Designing a minibinder against a DUF1491 protein

The target is a DUF1491 domain-containing protein from Alphaproteobacteria: MTEERLPTHLWVGAKIRYCDQQAISAMVRHKGERQSGAVILKLDLLDGRCKVLTQARDLDGNLGWMAAFRDGIVSNAEGEEYLARSIKRDPDVWIVEIEHRDGWHPFEGKEI

The starting design is an 83-residue minibinder: QDQRIKNDIRSIHYFLIYMDEEVDEDDEENFAEIRRFLQKYQNHPNAEIRALVAIGFAIHAIEYRVYQRARRHFGFRHHRRRR

The two are predicted to dock like this:
Amino acid sequence: MTEERLPTHLWVGAKIRYCDQQAISAMVRHKGERQSGAVILKLDLLDGRCKVLTQARDLDGNLGWMAAFRDGIVSNAEGEEYLARSIKRDPDVWIVEIEHRDGWHPFEGKEI
Amino acid sequence: QDQRIKNDIRSIHYFLIYMDEEVDEDDEENFAEIRRFLQKYQNHPNAEIRALVAIGFAIHAIEYRVYQRARRHFGFRHHRRRR
Repeated sequence: MTEERLPTHLWVGAKIRYCDQQAISAMVRHKGERQSGAVILKLDLLDGRCKVLTQARDLDGNLGWMAAFRDGIVSNAEGEEYLARSIKRDPDVWIVEIEHRDGWHPFEGKEI
Repeated sequence: QDQRIKNDIRSIHYFLIYMDEEVDEDDEENFAEIRRFLQKYQNHPNAEIRALVAIGFAIHAIEYRVYQRARRHFGFRHHRRRR
């Protein structure tokens, strides 16, 4: 039997609350489809740069995170442009921004 | 698979415990979705998962009562801003 995952809005909401309890700034930049919208993370490094992660599946089918840019870290301007294109392409995606100097985020899944 | 389920239930615990005191329009639906998710794992063969579900139901009951109390302060009528 295939188990349903937690609806996206609850998953995102829980992680925002977790960040708040850790005094880490996190926010929903764009709300997507409530139940199953995919999540894109913008990890603001607090120095004018960011890392952008998109949800992906590994070879075993497990959910994980893939860097949107080959070099990993880009300017905030490049990151914002990518996010704008992503919303235009698929308005069902969620954009969650987390501010942390080390690029940390609370979401489960390994970076692929 | 069991670790993913545990993580999801722990996320529900955080969602419930740290809900905003202000009433959200979606809160009634959120409580219902959470209850349904927890019920799905109520009889899971893994004892740790069953324990996490039981904790989740306990938190849900408390927070739902708090939510219902807060909702009564707003009533059926829309709040109006005074000049």

The site includes the target's N-terminal loop, Met1 to Pro7, and the helix that follows, which presents His9, Leu10, Ala14 and Arg17. Nearby target loops add Arg34, Gln35 and Glu108. The binder meets this surface with its first two helices. All structures and binding outcomes here are computer predictions rather than measurements. Each trial modifies the running best, initially the starting design, and is judged against it.

Q: Binder Phe15, in the first helix, lies against target Leu10, Gly13, Ala14 and Arg17, while binder Tyr18, in the following loop, touches target Arg17 and Gln21. What do F15I and Y18T do together?

A: The pair is computed to be unfavorable and is dropped. Thr18 hydrogen-bonds to target Arg17, but Ile15 reaches only target Leu10 and Ala14. A branched side chain may cover this helix face less well than a ring, though either substitution could be responsible.

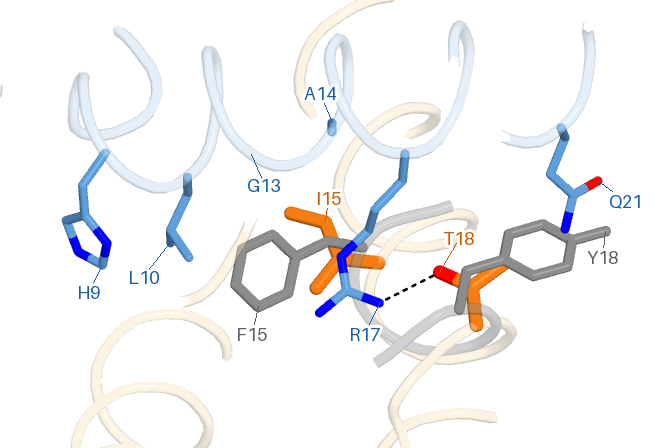
F15I and Y18T near target Leu10, Ala14, Arg17 and Gln21, with old side chains gray, new ones orange and target residues blue. Each close-up shows one of several predicted models, with close polar atoms joined by dashes; the text goes by what most predictions agree on, which may be fewer bonds.

Q: Binder Gln1 grazes target Glu3, and binder Lys40, in the second helix, forms a salt bridge with target Glu4 and a hydrogen bond to its backbone. How do Q1N and K40Y fare?

A: They are computed to be favorable, and both enter the running best. Asn1 makes a backbone hydrogen bond with target Glu3. Tyr40 rests on target Glu4 and bonds to the backbone of Thr2, while binder Phe37 gains contact with target Glu4 and Arg5. Closer packing along the loop plausibly outweighs the lost salt bridge.

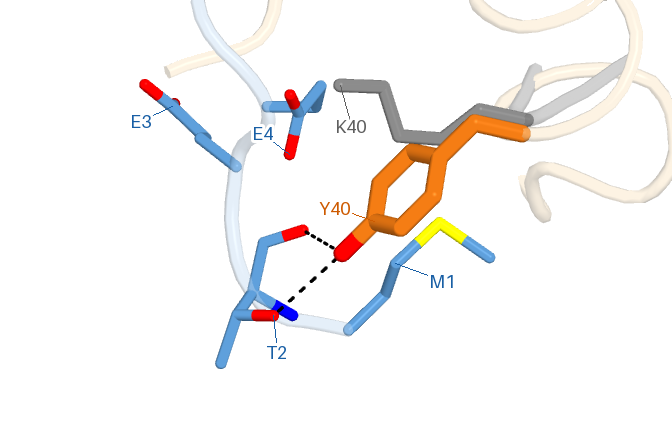
K40Y beside target Met1, Thr2, Glu3 and Glu4.

Q: With binder Tyr18 on target Arg17 and Gln21, and binder Tyr40 on target Thr2 and Glu4, what follows from Y18D and Y40R?

A: The result is computed to be unfavorable, so both tyrosines stay. Asp18 still touches target Arg17 but sits near the like charge of target Asp20. Arg40 hardly reaches target Glu4, and binder Phe37 and Tyr41 lose packing on that loop. Repulsion and looser packing may both contribute.

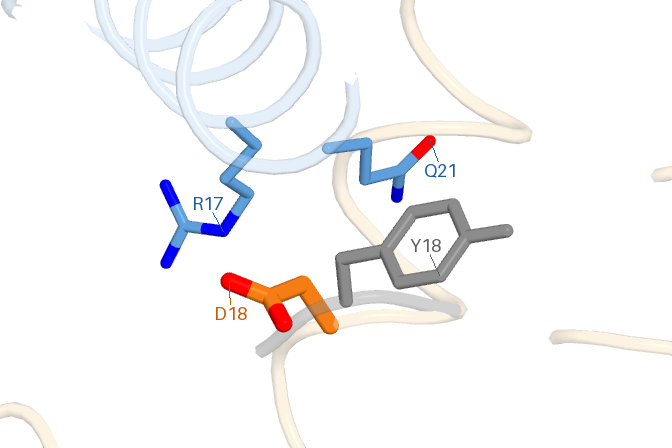
Y18D beside target Arg17 and Gln21.

Q: Binder Tyr14, in the first helix, leans on the target's Tyr18. What is the effect of Y14T?

A: This single substitution is computed to be favorable and is carried forward. Thr14 keeps the contact with target Tyr18 and adds target Ala14. The smaller side chain probably fits more easily where the two helices meet.

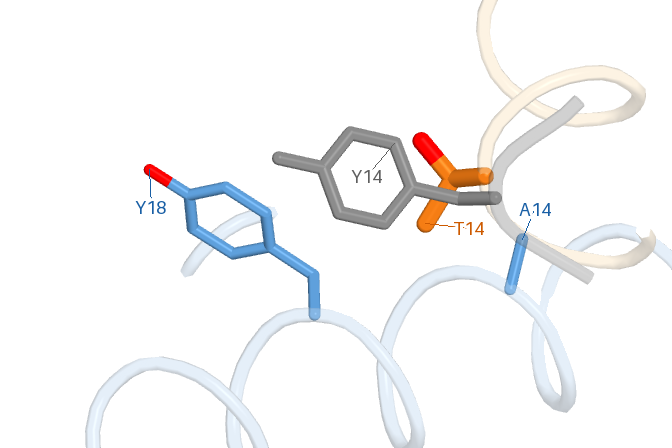
Y14T beside target Ala14 and Tyr18.

Q: Binder Phe37, in the second helix, lies across target Glu4, Arg5 and Leu6. What happens with F37D?

A: It is computed to be strongly unfavorable, and Phe37 stays. Asp37 only brushes target Leu6, Pro7 and Leu10, and binder Glu29 loses its salt bridge to target Arg34. The likely cost is twofold: the ring's packing disappears, and a carboxylate, which prefers water, lands among nonpolar groups.

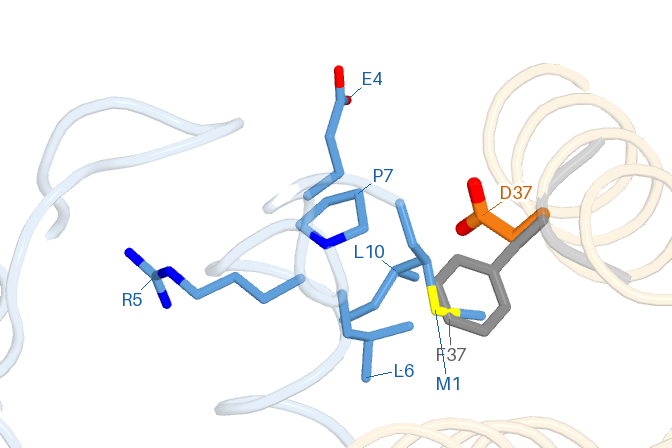
F37D among target Glu4, Arg5, Leu6, Pro7 and Leu10.

Q: Binder Asn7, in the first helix, touches target Glu108. How does N7D compare?

A: The change is computed to be neutral and is not kept. Asp7 still touches target Glu108 despite their matching charges. Water may screen the repulsion, but the contacts do not settle this.

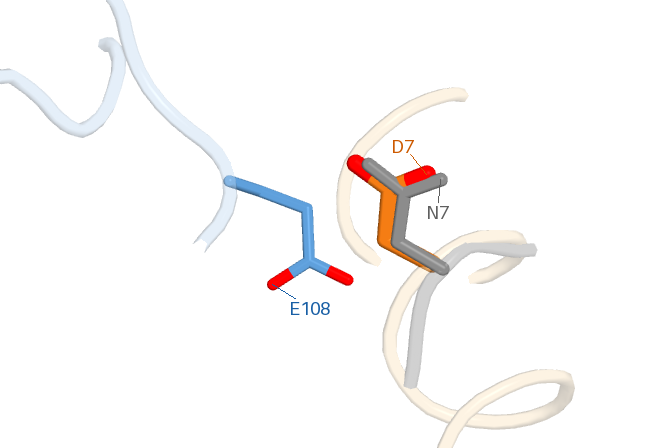
N7D beside target Glu108.

Q: Binder Tyr18 contacts target Arg17 and Gln21, while binder Asn30, in the second helix, touches target Leu10 and hydrogen-bonds to Arg34. What do Y18A and N30E bring?

A: Computed to be unfavorable, the pair is set aside. Ala18 retains only target Arg17, Glu30 makes just glancing contacts, and the salt bridge from binder Glu29 to target Arg34 is lost. Thinner contact at either position could explain the result. Placing an acid near an arginine does not guarantee a salt bridge.

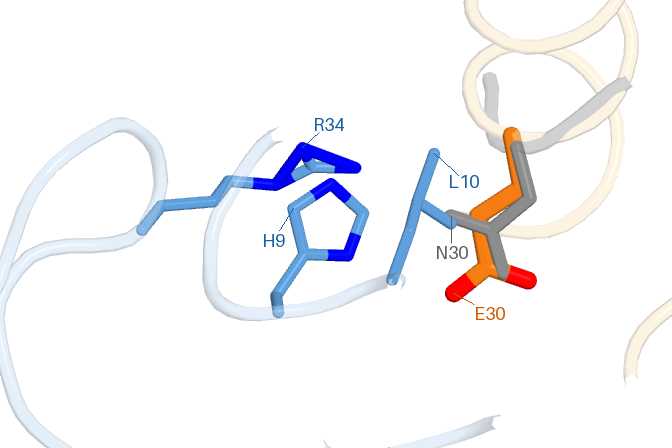
N30E near target His9, Leu10 and Arg34.

Q: Binder Phe37 covers target Glu4 to Leu6. One turn along, binder Tyr41 touches target Met1 and Glu4 and hydrogen-bonds to the Glu4 backbone. What comes of F37E with Y41F?

A: The combination is computed to be unfavorable by a wide margin and is discarded. The binder shifts on the target, Glu37 rests only on target Pro7, and Phe41 has no lasting contact. This echoes F37D and suggests that an acid suits position 37 poorly, although removing the tyrosine hydroxyl may add to the loss.

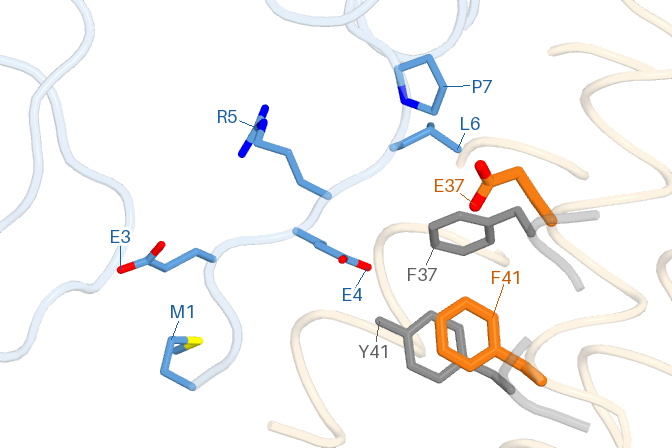
F37E and Y41F along target Met1 and Glu3 to Pro7.

Q: Binder Arg4, in the first helix, pairs with target Glu3, bonds to the Glu4 backbone and lies against Arg5. Binder Tyr18 touches target Arg17 and Gln21. Where do R4M and Y18G lead?

A: Together they are computed to make little difference, and the running best stands. Met4 rests on target Arg5, which gains a salt bridge to binder Asp8, while Gly18 scarcely meets the target. Either both substitutions are tolerated or a gain at one hides a loss at the other.

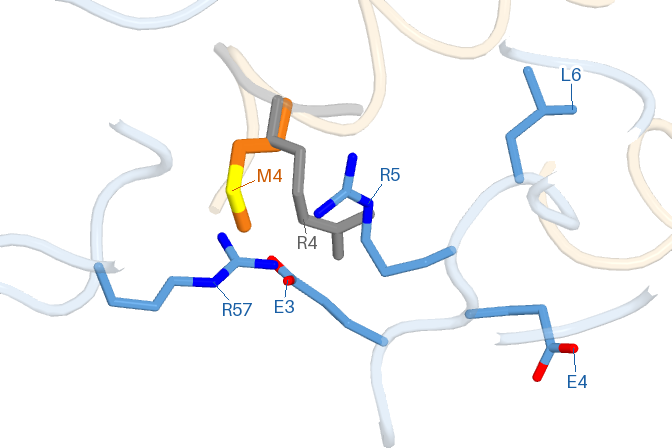
R4M near target Glu3, Glu4 and Arg5.

Q: Binder Arg4 spans target Glu3 to Arg5, and binder Tyr40 spans target Thr2 to Glu4. What about R4Q with Y40R?

A: The net effect is computed to be neutral, so the pair is not adopted. Gln4 touches target Arg5, and binder Asp8 again pairs with that arginine. Arg40 forms a salt bridge with target Glu4, but binder Phe37 and Tyr41 lose packing on the loop, as in the earlier Y40R trial. These effects may cancel.

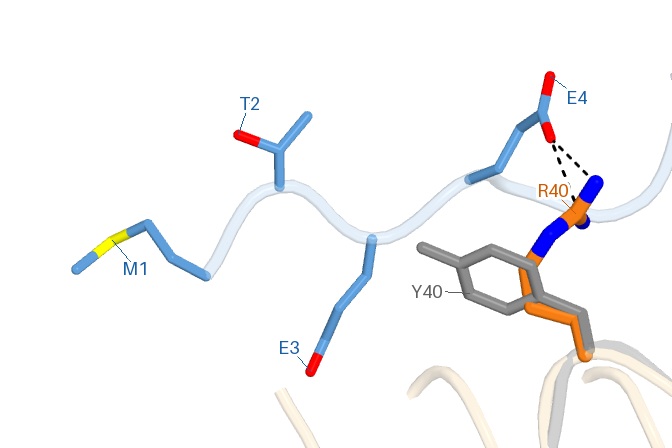
Y40R beside target Met1 to Glu4.

Q: Binder Glu33, in the second helix, hydrogen-bonds to target His9 and Gln35 and forms a salt bridge with Arg34. Binder Tyr41 holds target Met1 and Glu4. How does the design respond to E33V and Y41A?

A: This variant is computed to be highly unfavorable and is dropped. Val33 touches target Pro7 and Leu10 but cannot make the glutamate's polar bonds, and Ala41 has no stable contact. Two anchors seem to go at once, and their shares of the loss cannot be separated.

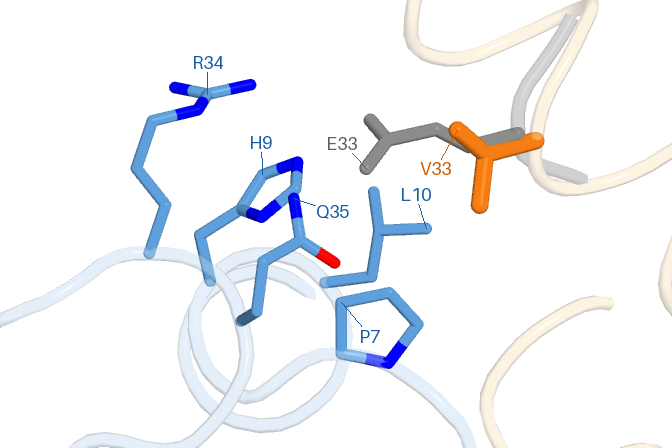
E33V among target Pro7, His9, Leu10, Arg34 and Gln35.

Q: Binder Arg4 contacts target Glu3, Glu4 and Arg5, whereas binder Glu63, in the third helix, has no regular partner on the target. What results from R4Q with E63M?

A: The pair is computed to be favorable and joins the running best. Gln4 lies against target Arg5, Met63 stays off the interface, and binder Phe15 gains a backbone hydrogen bond to target Arg17. Removing a positive charge beside target Arg5 may help, and could have offset losses in the earlier pairs that replaced Arg4. An indirect contribution from Met63 remains possible.

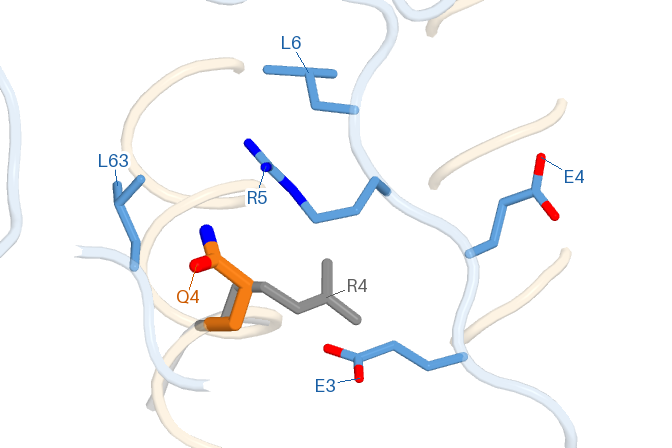
R4Q near target Glu3, Glu4, Arg5 and Leu63.

Q: Arg83, the binder's C-terminal residue, makes no persistent contact with the target. Does R83I matter?

A: It is computed to be neutral and is left out. Ile83 finds no partner either, as might be expected of a loose tail.

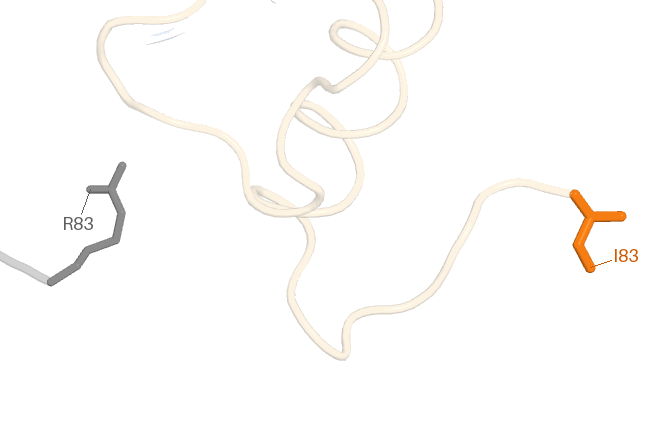
R83I, with the old binder overlaid on the new pose and no target residue near enough to draw.

Q: Binder Asn7 touches target Glu108, and binder Arg83 has no steady partner. What do N7Y and R83W change?

A: Predicted binding is about level, and neither is retained. Tyr7 rests on target Glu108, and Trp83 reaches target Val28 and Lys31. Contacts made by a flexible end may be too easily broken to add much.

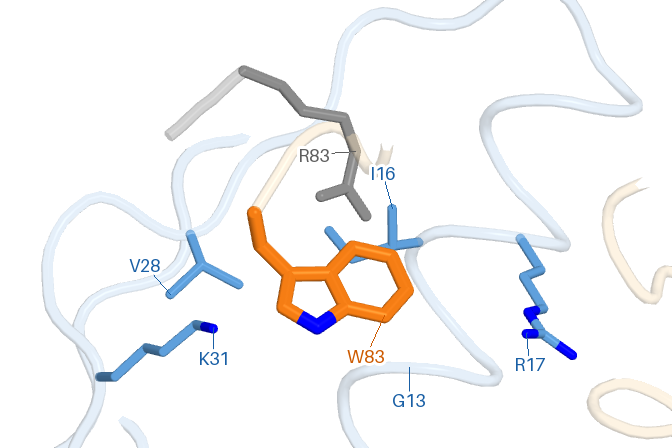
R83W near target Val28 and Lys31, with the old binder overlaid on the new pose.

Q: Binder Arg82, in the same tail, also lacks a lasting target contact. What does the charge reversal R82D do?

A: The reversal is computed to be neutral, leaving the running best unchanged. Asp82 forms a salt bridge with target Lys31, but an exposed ion pair may barely repay the cost of ordering the tail.

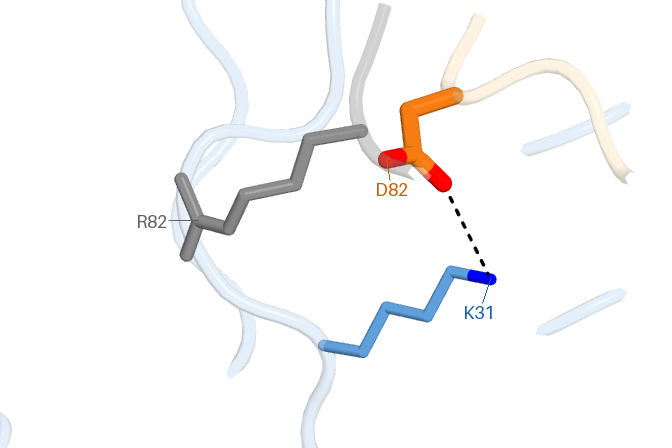
R82D beside target Lys31, with the old binder overlaid on the new pose.

Q: Binder Phe15 covers target Leu10, Gly13, Ala14 and Arg17, and binder Asn30 contacts target Leu10 and Arg34. How do F15Y and N30H perform?

A: They are computed to be on a par with the running best and are not taken up. Tyr15 reproduces the phenylalanine's contacts, suggesting that either ring serves. His30 lies against target His9 and Leu10, perhaps making up for the lost hydrogen bond to Arg34.

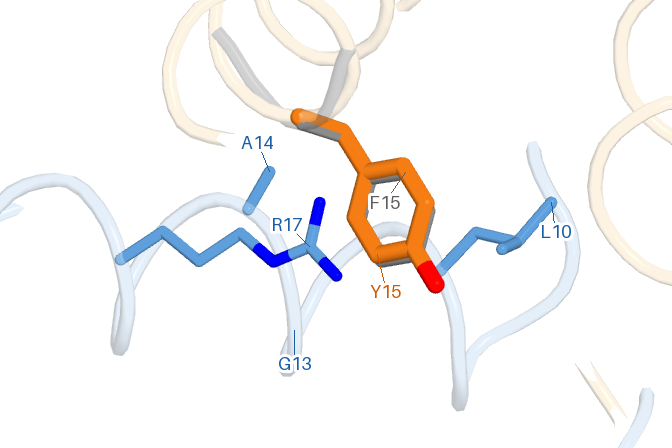
F15Y against target Leu10, Gly13, Ala14 and Arg17.

Q: Binder His13 and Arg69, in the first and third helices, have no consistent contact with the target. What is the outcome of H13M and R69Y?

A: This pair is computed to be neutral and is not kept. Neither new side chain engages the target, which probably explains the indifference.

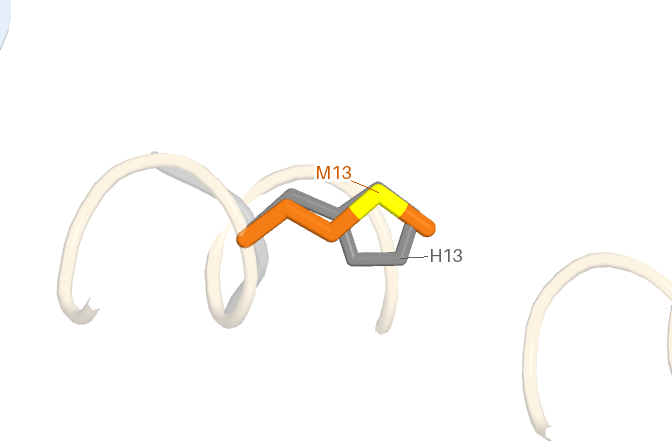
H13M, with no target residue near enough to draw.

Q: Binder Asn7 still touches target Glu108. How does N7D fare now that the binder carries Gln4 and Met63?

A: Once more it is computed to be neutral, and Asn7 remains. Asp7 again sits against the like charge of target Glu108, so this contact appears to place little demand on the side chain.

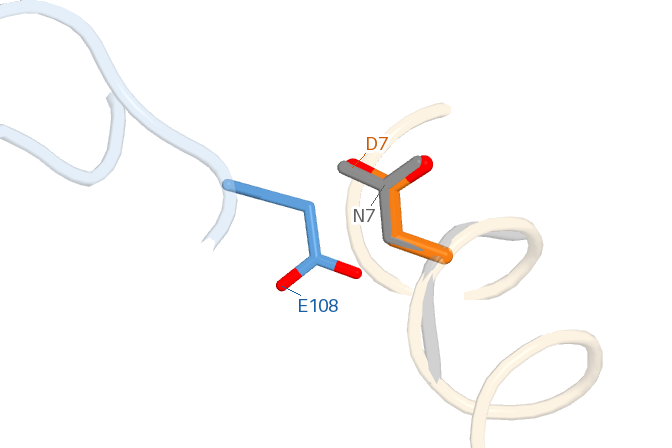
N7D next to target Glu108.

Q: Binder Asn1 has a backbone hydrogen bond with target Glu3 and also bonds to target Asn62, while binder Gln4 touches target Arg5. What happens with N1S and Q4M?

A: Little change is computed, and the running best holds. Ser1 preserves both bonds, and Met4 touches target Arg5 and Asn62. Methionine and glutamine, both uncharged, seem similarly acceptable at position 4.

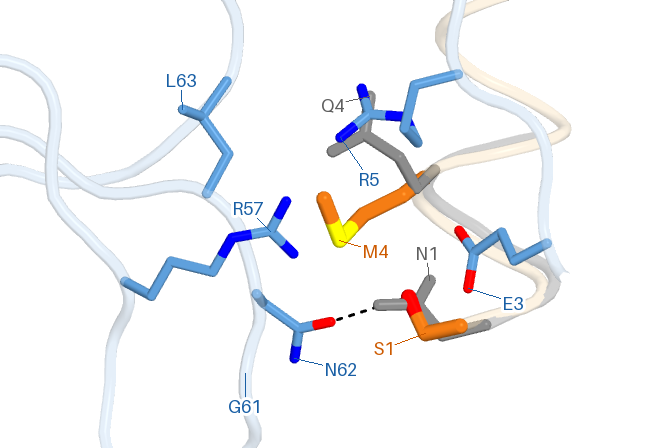
N1S and Q4M near target Glu3, Arg5 and Asn62.

The best design overall carries Q1N, R4Q, Y14T, K40Y and E63M. It is computed to be far more favorable than the start, and its interface is predicted with confidence. Its sequence is: NDQQIKNDIRSIHTFLIYMDEEVDEDDEENFAEIRRFLQYYQNHPNAEIRALVAIGFAIHAIMYRVYQRARRHFGFRHHRRRR

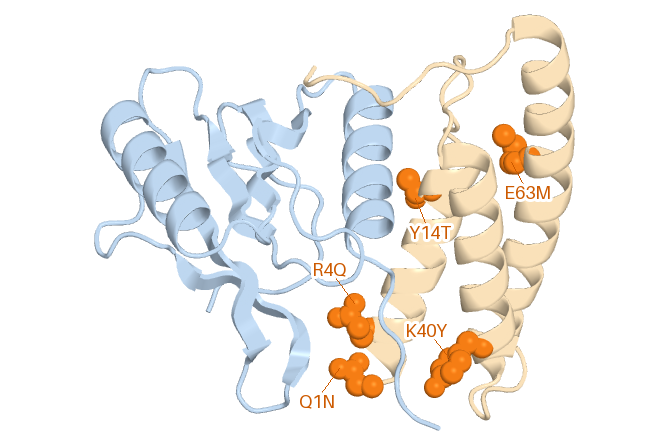
The final complex, with the target pale blue, the binder pale orange and side chains that differ from the start as orange spheres.

The predictions favor a binder that lays aromatic side chains along the target's N-terminal loop. The clearest case is binder Phe37, over target Glu4, Arg5 and Leu6. Binder Tyr40 and Tyr41 add packing and bonds to the loop's backbone, and binder Glu33 supplies a carboxylate for target His9, Arg34 and Gln35, though the evidence for these three comes from paired substitutions.

Against the target's helix, the predictions favor threonine over tyrosine at binder position 14 and, less certainly, an aromatic ring at 15. An uncharged residue at binder position 4 appears to suit target Arg5, leaving it to pair with binder Asp8. The changes to avoid are an acid at binder position 37 and the joint removal of Glu33 and Tyr41, with caution also due when shrinking binder Tyr18 or placing arginine at 40. Substitutions tried at binder positions 7, 13, 69, 82 and 83 leave predicted binding about the same, even when they add a contact.